A phenylalanine, the only aromatic residue at the site, sits on a helix near the start of the target chain, with leucines, lysines and acidic residues making up much of the surrounding site. The target is a ribosomal protein eL8/eL30/eS12/Gadd45 domain-containing protein, and the binder is a 69-residue minibinder that faces it with two helices.

Target sequence: MPGNILFALSLCRKAGALVMGFDSVKDSVGKGKAQLVLCAGDLSEGTRRRVGAFCEDWVEVADLPETQFALAQISKKTTGVFAVTDPELAKLCRKNLAAQAANQKEERPCQ

Starting binder: NEREYIIEQIIDLIYIYIKLYRRLRRRLARRASGGGDDEDEEDEEEIETLAEILQEIADRIKYLYSILA

Predicted starting complex, target first:
Amino acid sequence: MPGNILFALSLCRKAGALVMGFDSVKDSVGKGKAQLVLCAGDLSEGTRRRVGAFCEDWVEVADLPETQFALAQISKKTTGVFAVTDPELAKLCRKNLAAQAANQKEERPCQ
Amino acid sequence: NEREYIIEQIIDLIYIYIKLYRRLRRRLARRASGGGDDEDEEDEEEIETLAEILQEIADRIKYLYSILA
Repeated sequence: MPGNILFALSLCRKAGALVMGFDSVKDSVGKGKAQLVLCAGDLSEGTRRRVGAFCEDWVEVADLPETQFALAQISKKTTGVFAVTDPELAKLCRKNLAAQAANQKEERPCQ
Repeated sequence: NEREYIIEQIIDLIYIYIKLYRRLRRRLARRASGGGDDEDEEDEEEIETLAEILQEIADRIKYLYSILA
């Protein structure tokens, strides 16, 4: 069963609610528009840390299982940092990630 | 199990469908009442976009339901 998060992200993009790219996402968070920030599974540790730093306690950050290559089918460019600006679509993304993680047995329990 | 996972996905899709449908209805009601603000063109684009998104959600629900059968 393919992951449901790619479907949710495609809806976000169609709705004009998907911000793509490190700088654009940082700007969206700074303006209070971002409801959820998402990081590709293969994002470099340094970049991931920078995302966490500018989000702090303001915006939730979730790690995607998908690589930047897989996400390029949505973004049409190679980027590993996304934000969702629609609160209902952000809820859908959160629910899909939680359900996907629960359905796919976690192999690293200390996370 | 897998059936519960699929059912959960359908429930989440129905929830967002209802939320976006209500959003669409609000835009349609604003247009019908002649609300006539500066954002009429943006409302028309949003109405079209919401209709397309709702159709995609409905298609996804139908697909997931067919897997349960």

All structures and binding effects here come from computation, and none has been measured. Each step makes a change in the binder and compares it with the parent, the best design up to that point.

## Step 1: Glu42

Problem: What does the charge reversal E42R, in the binder's second helix, do?

Solution: Computed binding is essentially unchanged. Neither side chain keeps a steady contact with the target, which probably makes the charge unimportant here. Binder Tyr5 picks up a hydrogen bond to target Asn4, but the parent stays.

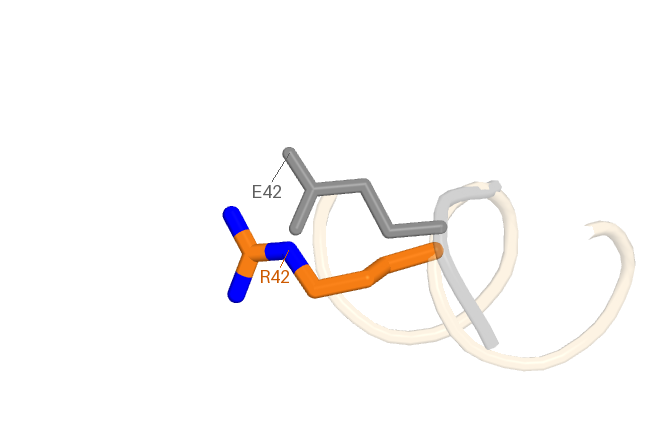
E42R has no target residue near enough to draw; in the close-ups, old side chains are gray, new ones orange and target residues blue. Throughout, dashed lines are the polar contacts of just the one model drawn; the description keeps to bonds found in a majority of the models.

## Step 2: Glu56

Problem: How does the second helix take a tryptophan, with E56W?

Solution: The change is predicted to be severely damaging, and is dropped. Glu56 lies against target Lys14 and forms a salt bridge with it, whereas the variant cannot be placed reliably on the target. Lost charge pairing, added bulk or both may be responsible.

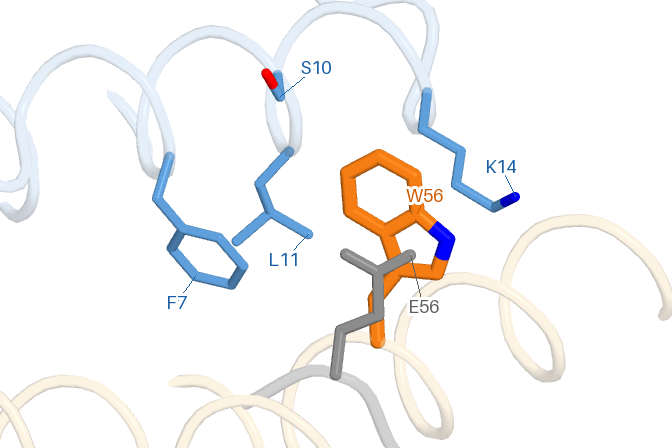
E56W with target Phe7, Ser10, Leu11 and Lys14.

## Step 3: Thr49

Problem: What follows from T49N, a polar exchange in the second helix?

Solution: It is predicted to be tolerated, without displacing the parent. Thr49 only grazes target Lys14 and Ala15, and asparagine just brushes Lys14, so little seems to be at stake.

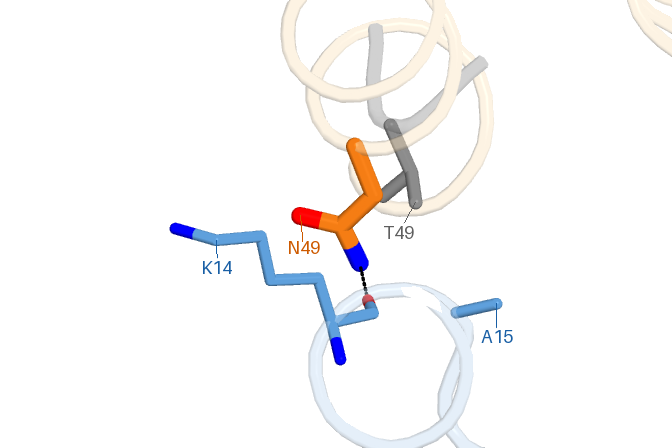
T49N beside target Lys14 and Ala15.

## Step 4: Arg23

Problem: What happens when R23M removes a positive charge from the first helix?

Solution: Computed binding falls sharply, so arginine stays. Arg23 forms a salt bridge with Asp86 in a target loop, and with methionine no dependable bound arrangement emerges. Methionine is also long and flexible but is uncharged, which suggests that the charge pair anchors this end of the interface.

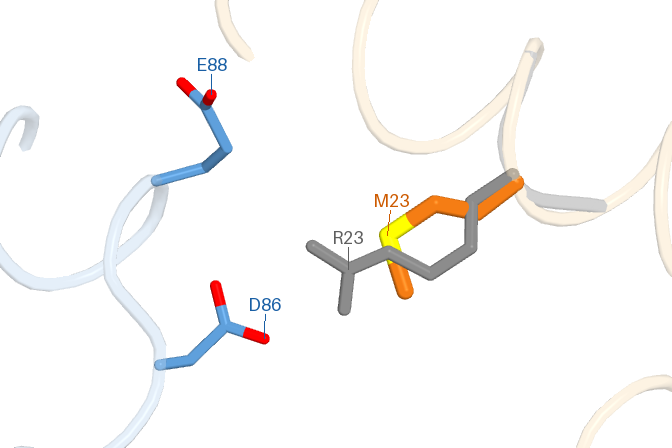
R23M, laid onto the parent's pose, with target Asp86 and Glu88.

## Step 5: Thr49

Problem: How does an aromatic ring fare at position 49, with T49Y?

Solution: The modelled interaction gets weaker, and the change is discarded. Where threonine hardly reaches the target, tyrosine rests on target Ala15 and hydrogen-bonds to its backbone. These added contacts do not explain the loss.

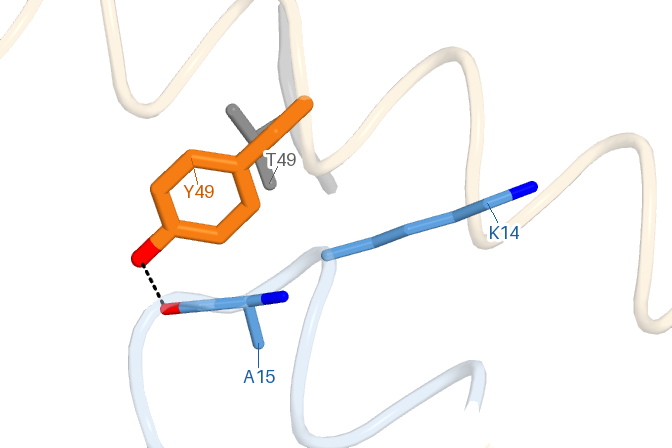
T49Y near target Lys14 and Ala15.

## Step 6: Asp12

Problem: What is the effect of D12A in the middle of the first helix?

Solution: Computed binding drops steeply, and aspartate is retained. Asp12 sits against target Lys95, while the alanine variant finds no trustworthy placement. An acidic group beside a lysine is plausibly favorable even without a defined salt bridge, and alanine gives up both charge and reach.

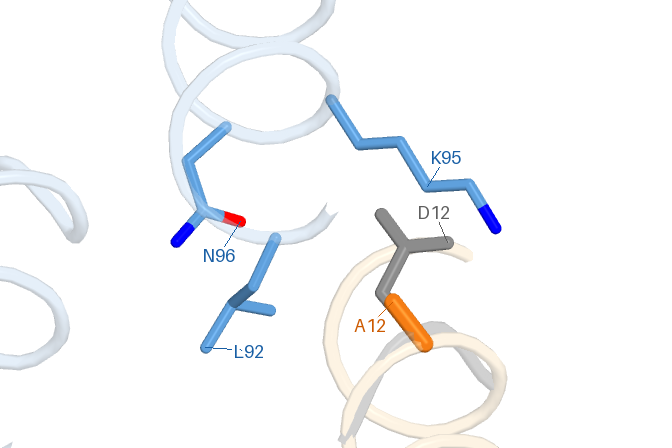
D12A, laid onto the parent's pose, with target Leu92, Lys95 and Asn96.

## Step 7: Ile16

Problem: What does I16T, a smaller and more polar residue in the first helix, bring?

Solution: The modelled interaction gets stronger, and this variant becomes the parent. Ile16 presses against target Glu88, Leu89 and Leu92, whereas threonine only skims the leucines. Meanwhile binder Leu13 settles against target Leu92, and binder Glu8 against target Ala99. The smaller side chain may let the helix seat itself better.

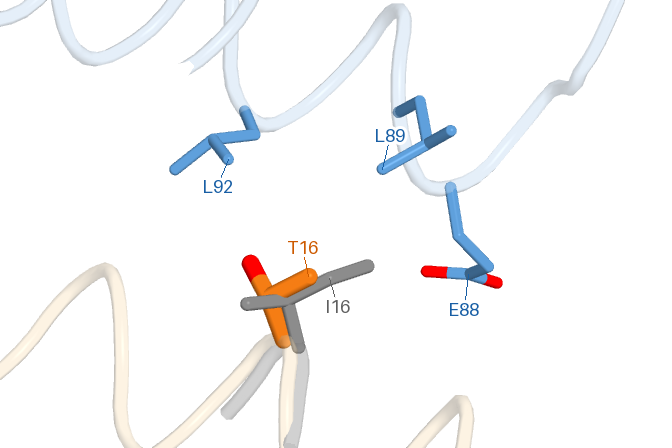
I16T with target Glu88, Leu89 and Leu92.

## Step 8: Gln9

Problem: How does Q9T, which shortens a polar side chain in the first helix, play out?

Solution: It is predicted to be advantageous and is carried forward with I16T. Gln9 both leans on target Asn4 and hydrogen-bonds to it; threonine keeps only the bond. Binder Tyr5 now bonds to Asn4 too, binder Arg60 bonds to the backbone of target Pro2, and binder Glu56 meets target Leu11. A shorter residue perhaps lets both helices come closer.

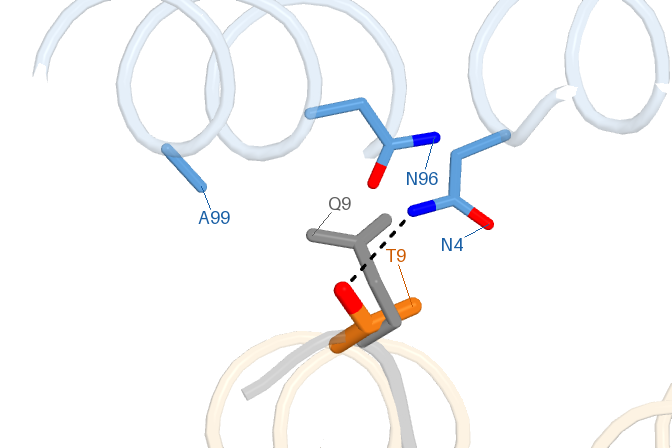
Q9T with target Asn4, Asn96 and Ala99.

## Step 9: Tyr63

Problem: What comes of Y63W, a larger ring late in the second helix?

Solution: Computed binding holds about level, and the parent is kept. Tyr63 lies on target Met1, while tryptophan lies on target Pro2 and binder Ile6 takes up contact with Met1. The target's chain end seems to accommodate either ring.

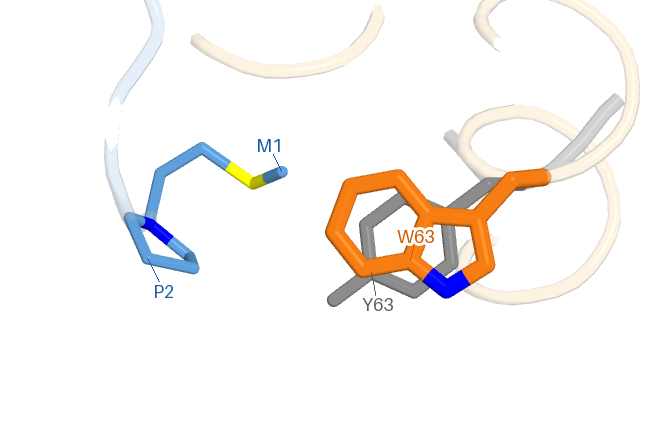
Y63W beside target Met1 and Pro2.

## Step 10: Glu52

Problem: How does the second helix respond to the loss of an acid through E52M?

Solution: The modelled interaction is much the same, so the change is not adopted. Glu52 scarcely touches target Lys14, but methionine nestles against it, and binder Thr49 rests on target Ala15. However, binder Glu56 stops packing against Lys14, and binder Arg60 loses its bond to target Pro2. Gains and losses may cancel.

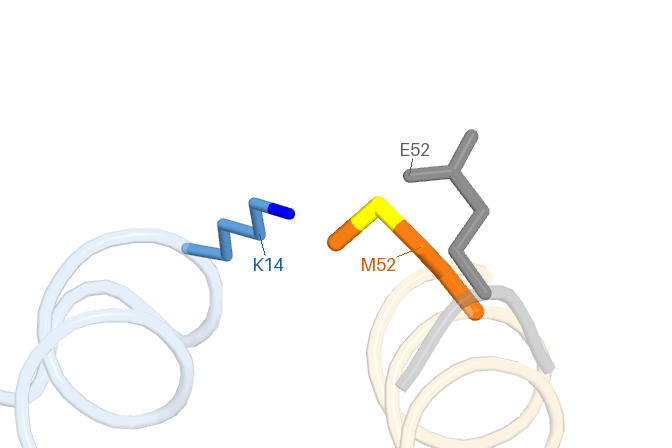
E52M with target Lys14.

## Step 11: Glu2

Problem: What does E2D do at the start of the first helix?

Solution: It is predicted to be tolerated, and the parent stands. Glu2 makes glancing contact with target Asn103, while aspartate lies near the like charge of target Glu107. Any repulsion appears minor at this edge of the site.

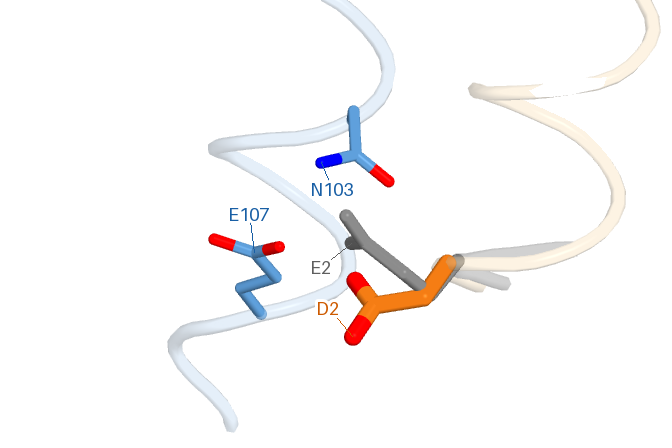
E2D with target Asn103 and Glu107.

## Step 12: Tyr5

Problem: What happens when Y5R trades a ring for a positive charge in the first helix?

Solution: Computed binding goes down, so tyrosine stays. Tyr5 hydrogen-bonds to target Asn4 and spreads over target Ala99, Gln100 and Asn103; arginine keeps only the contact with Asn103. Binder Ile53 also leaves target Leu11, and binder Arg60 loses a hydrogen bond to Asn4. A flexible chain seems a poor substitute for the broad ring.

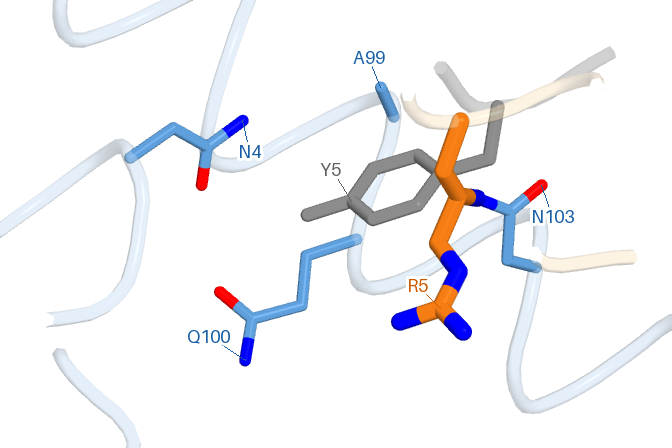
Y5R with target Asn4, Ala99, Gln100 and Asn103.

## Step 13: Arg60

Problem: How does the opposite exchange, R60Y, work out in the second helix?

Solution: The change is predicted to be damaging and is set aside. Both residues lie against target Phe7 and hydrogen-bond to target Asn4, but only arginine bonds to the backbone of target Pro2. Binder Ile6 gains contact with target Met1. That backbone bond also vanishes in step 10 at no net cost, so arginine's charge, which suits an aromatic neighbor, may matter as well.

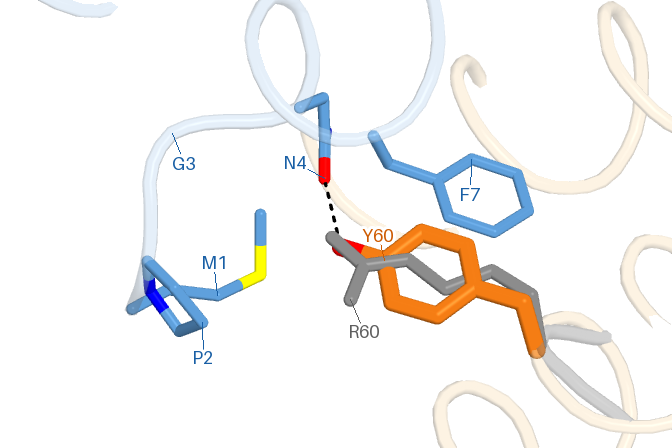
R60Y with target Met1, Pro2, Gly3, Asn4 and Phe7.

## Step 14: Thr9

Problem: What results from T9S, which removes a methyl group at position 9?

Solution: Computed binding goes up, and the serine variant is the new parent. Both hydroxyl side chains hydrogen-bond to target Asn4, so the contacts do not account for the gain. The progression from glutamine to threonine to serine suggests that space here is tight.

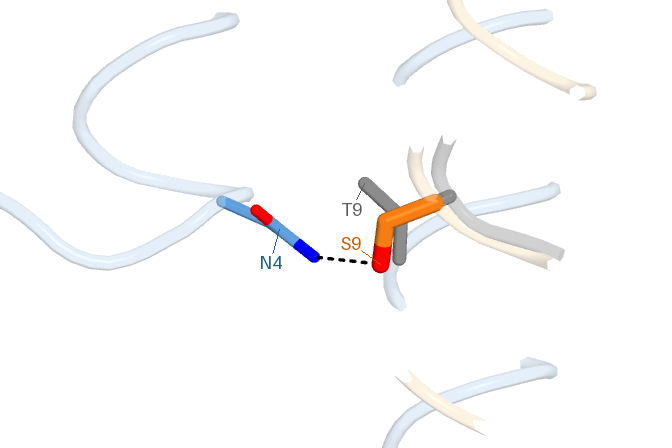
T9S beside target Asn4.

## Step 15: Glu52

Problem: What about a shorter acid at position 52, with E52D?

Solution: The modelled interaction neither strengthens nor weakens appreciably, leaving the parent in place. Unlike the loosely touching glutamate, aspartate sits against target Lys14 and forms a salt bridge. That lysine already pairs with binder Glu56, so another partner may add little.

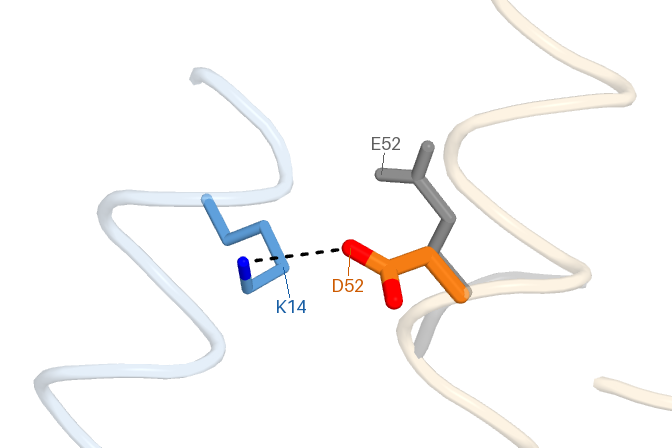
E52D with target Lys14.

## Step 16: Asn1

Problem: What does N1F do at the binder's amino terminus?

Solution: The modelled interaction weakens, and asparagine is kept. The backbone of Asn1 hydrogen-bonds to target Glu106, whereas phenylalanine lies on target Met1 instead. Binder Tyr5 also loses touch with target Gln100. The ring may draw the terminus away from its polar partner.

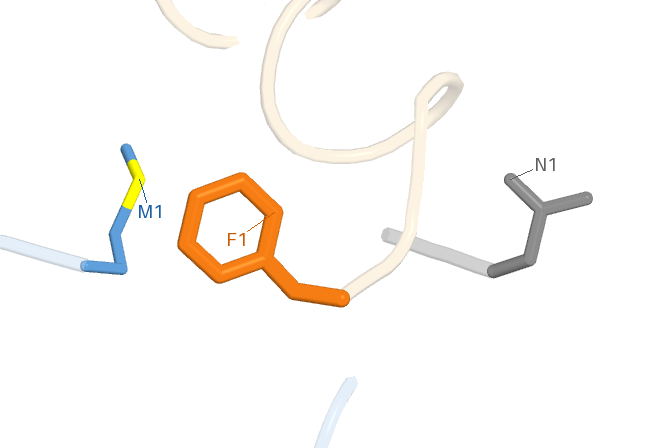
N1F and target Met1, with the parent laid onto the new pose.

## Step 17: Tyr5

Problem: How does Y5R behave now that the parent has serine at position 9?

Solution: It is predicted to be heavily damaging and is not kept. Arginine lies on target Asn103, hydrogen-bonds to it and forms a salt bridge with target Glu106, while binder Ile6 and Leu64 reach target Pro2. Yet tyrosine's contacts with target Asn4, Ala99 and Gln100 disappear. So do the links from binder Asn1 to Glu106, binder Glu8 to Ala99 and binder Ser9 to Asn4. As in step 12, the ring appears to support a wider network that arginine cannot.

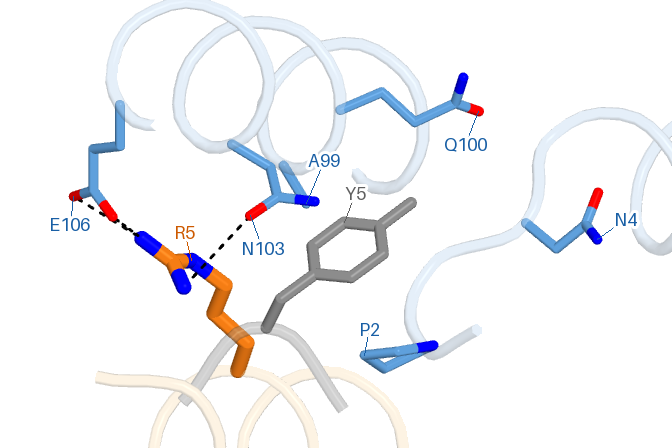
Y5R with target Pro2, Asn4, Ala99, Gln100, Asn103 and Glu106.

## What the target wants

The best design overall comes from step 14 and differs from the start by Q9S+I16T. Its computed binding is far stronger than the starting binder's, and its interface is predicted with confidence.

Final binder: NEREYIIESIIDLIYTYIKLYRRLRRRLARRASGGGDDEDEEDEEEIETLAEILQEIADRIKYLYSILA

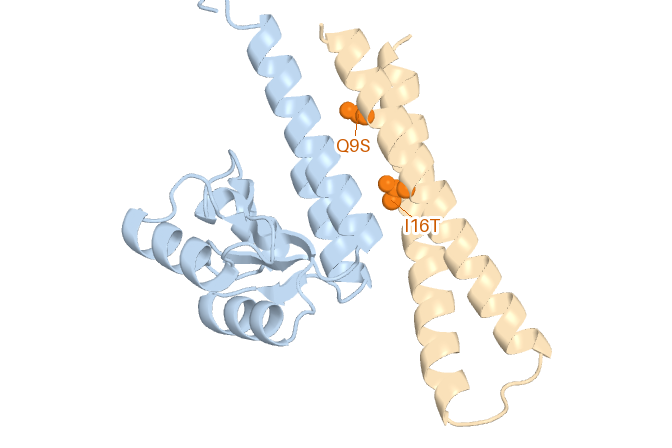
The final complex, with the target pale blue, the binder pale orange and the side chains that differ from the start as orange spheres.

The predictions favor keeping the binder's charge matches: Arg23 for target Asp86, Asp12 beside target Lys95 and Glu56 for target Lys14. They also favor the ring of binder Tyr5 across target Ala99, Gln100 and Asn103, and binder Arg60 against target Phe7, within bonding reach of target Pro2 and Asn4. Binder Leu13, Ile53 and Ile57 supply nonpolar contact with target Phe7, Leu11 and Leu92, though no step changes them.

The predicted gains come from smaller hydroxyl side chains in the binder: serine at position 9, bonded to target Asn4, and threonine at 16, near target Leu89 and Leu92. Binder positions 2, 42, 52 and 63 accept the changes tried. The predictions argue against stripping the matched charges, putting arginine at binder position 5, or placing the aromatic rings tried at 1, 49, 56 and 60. A new hydrogen bond or salt bridge is not enough by itself to raise computed binding.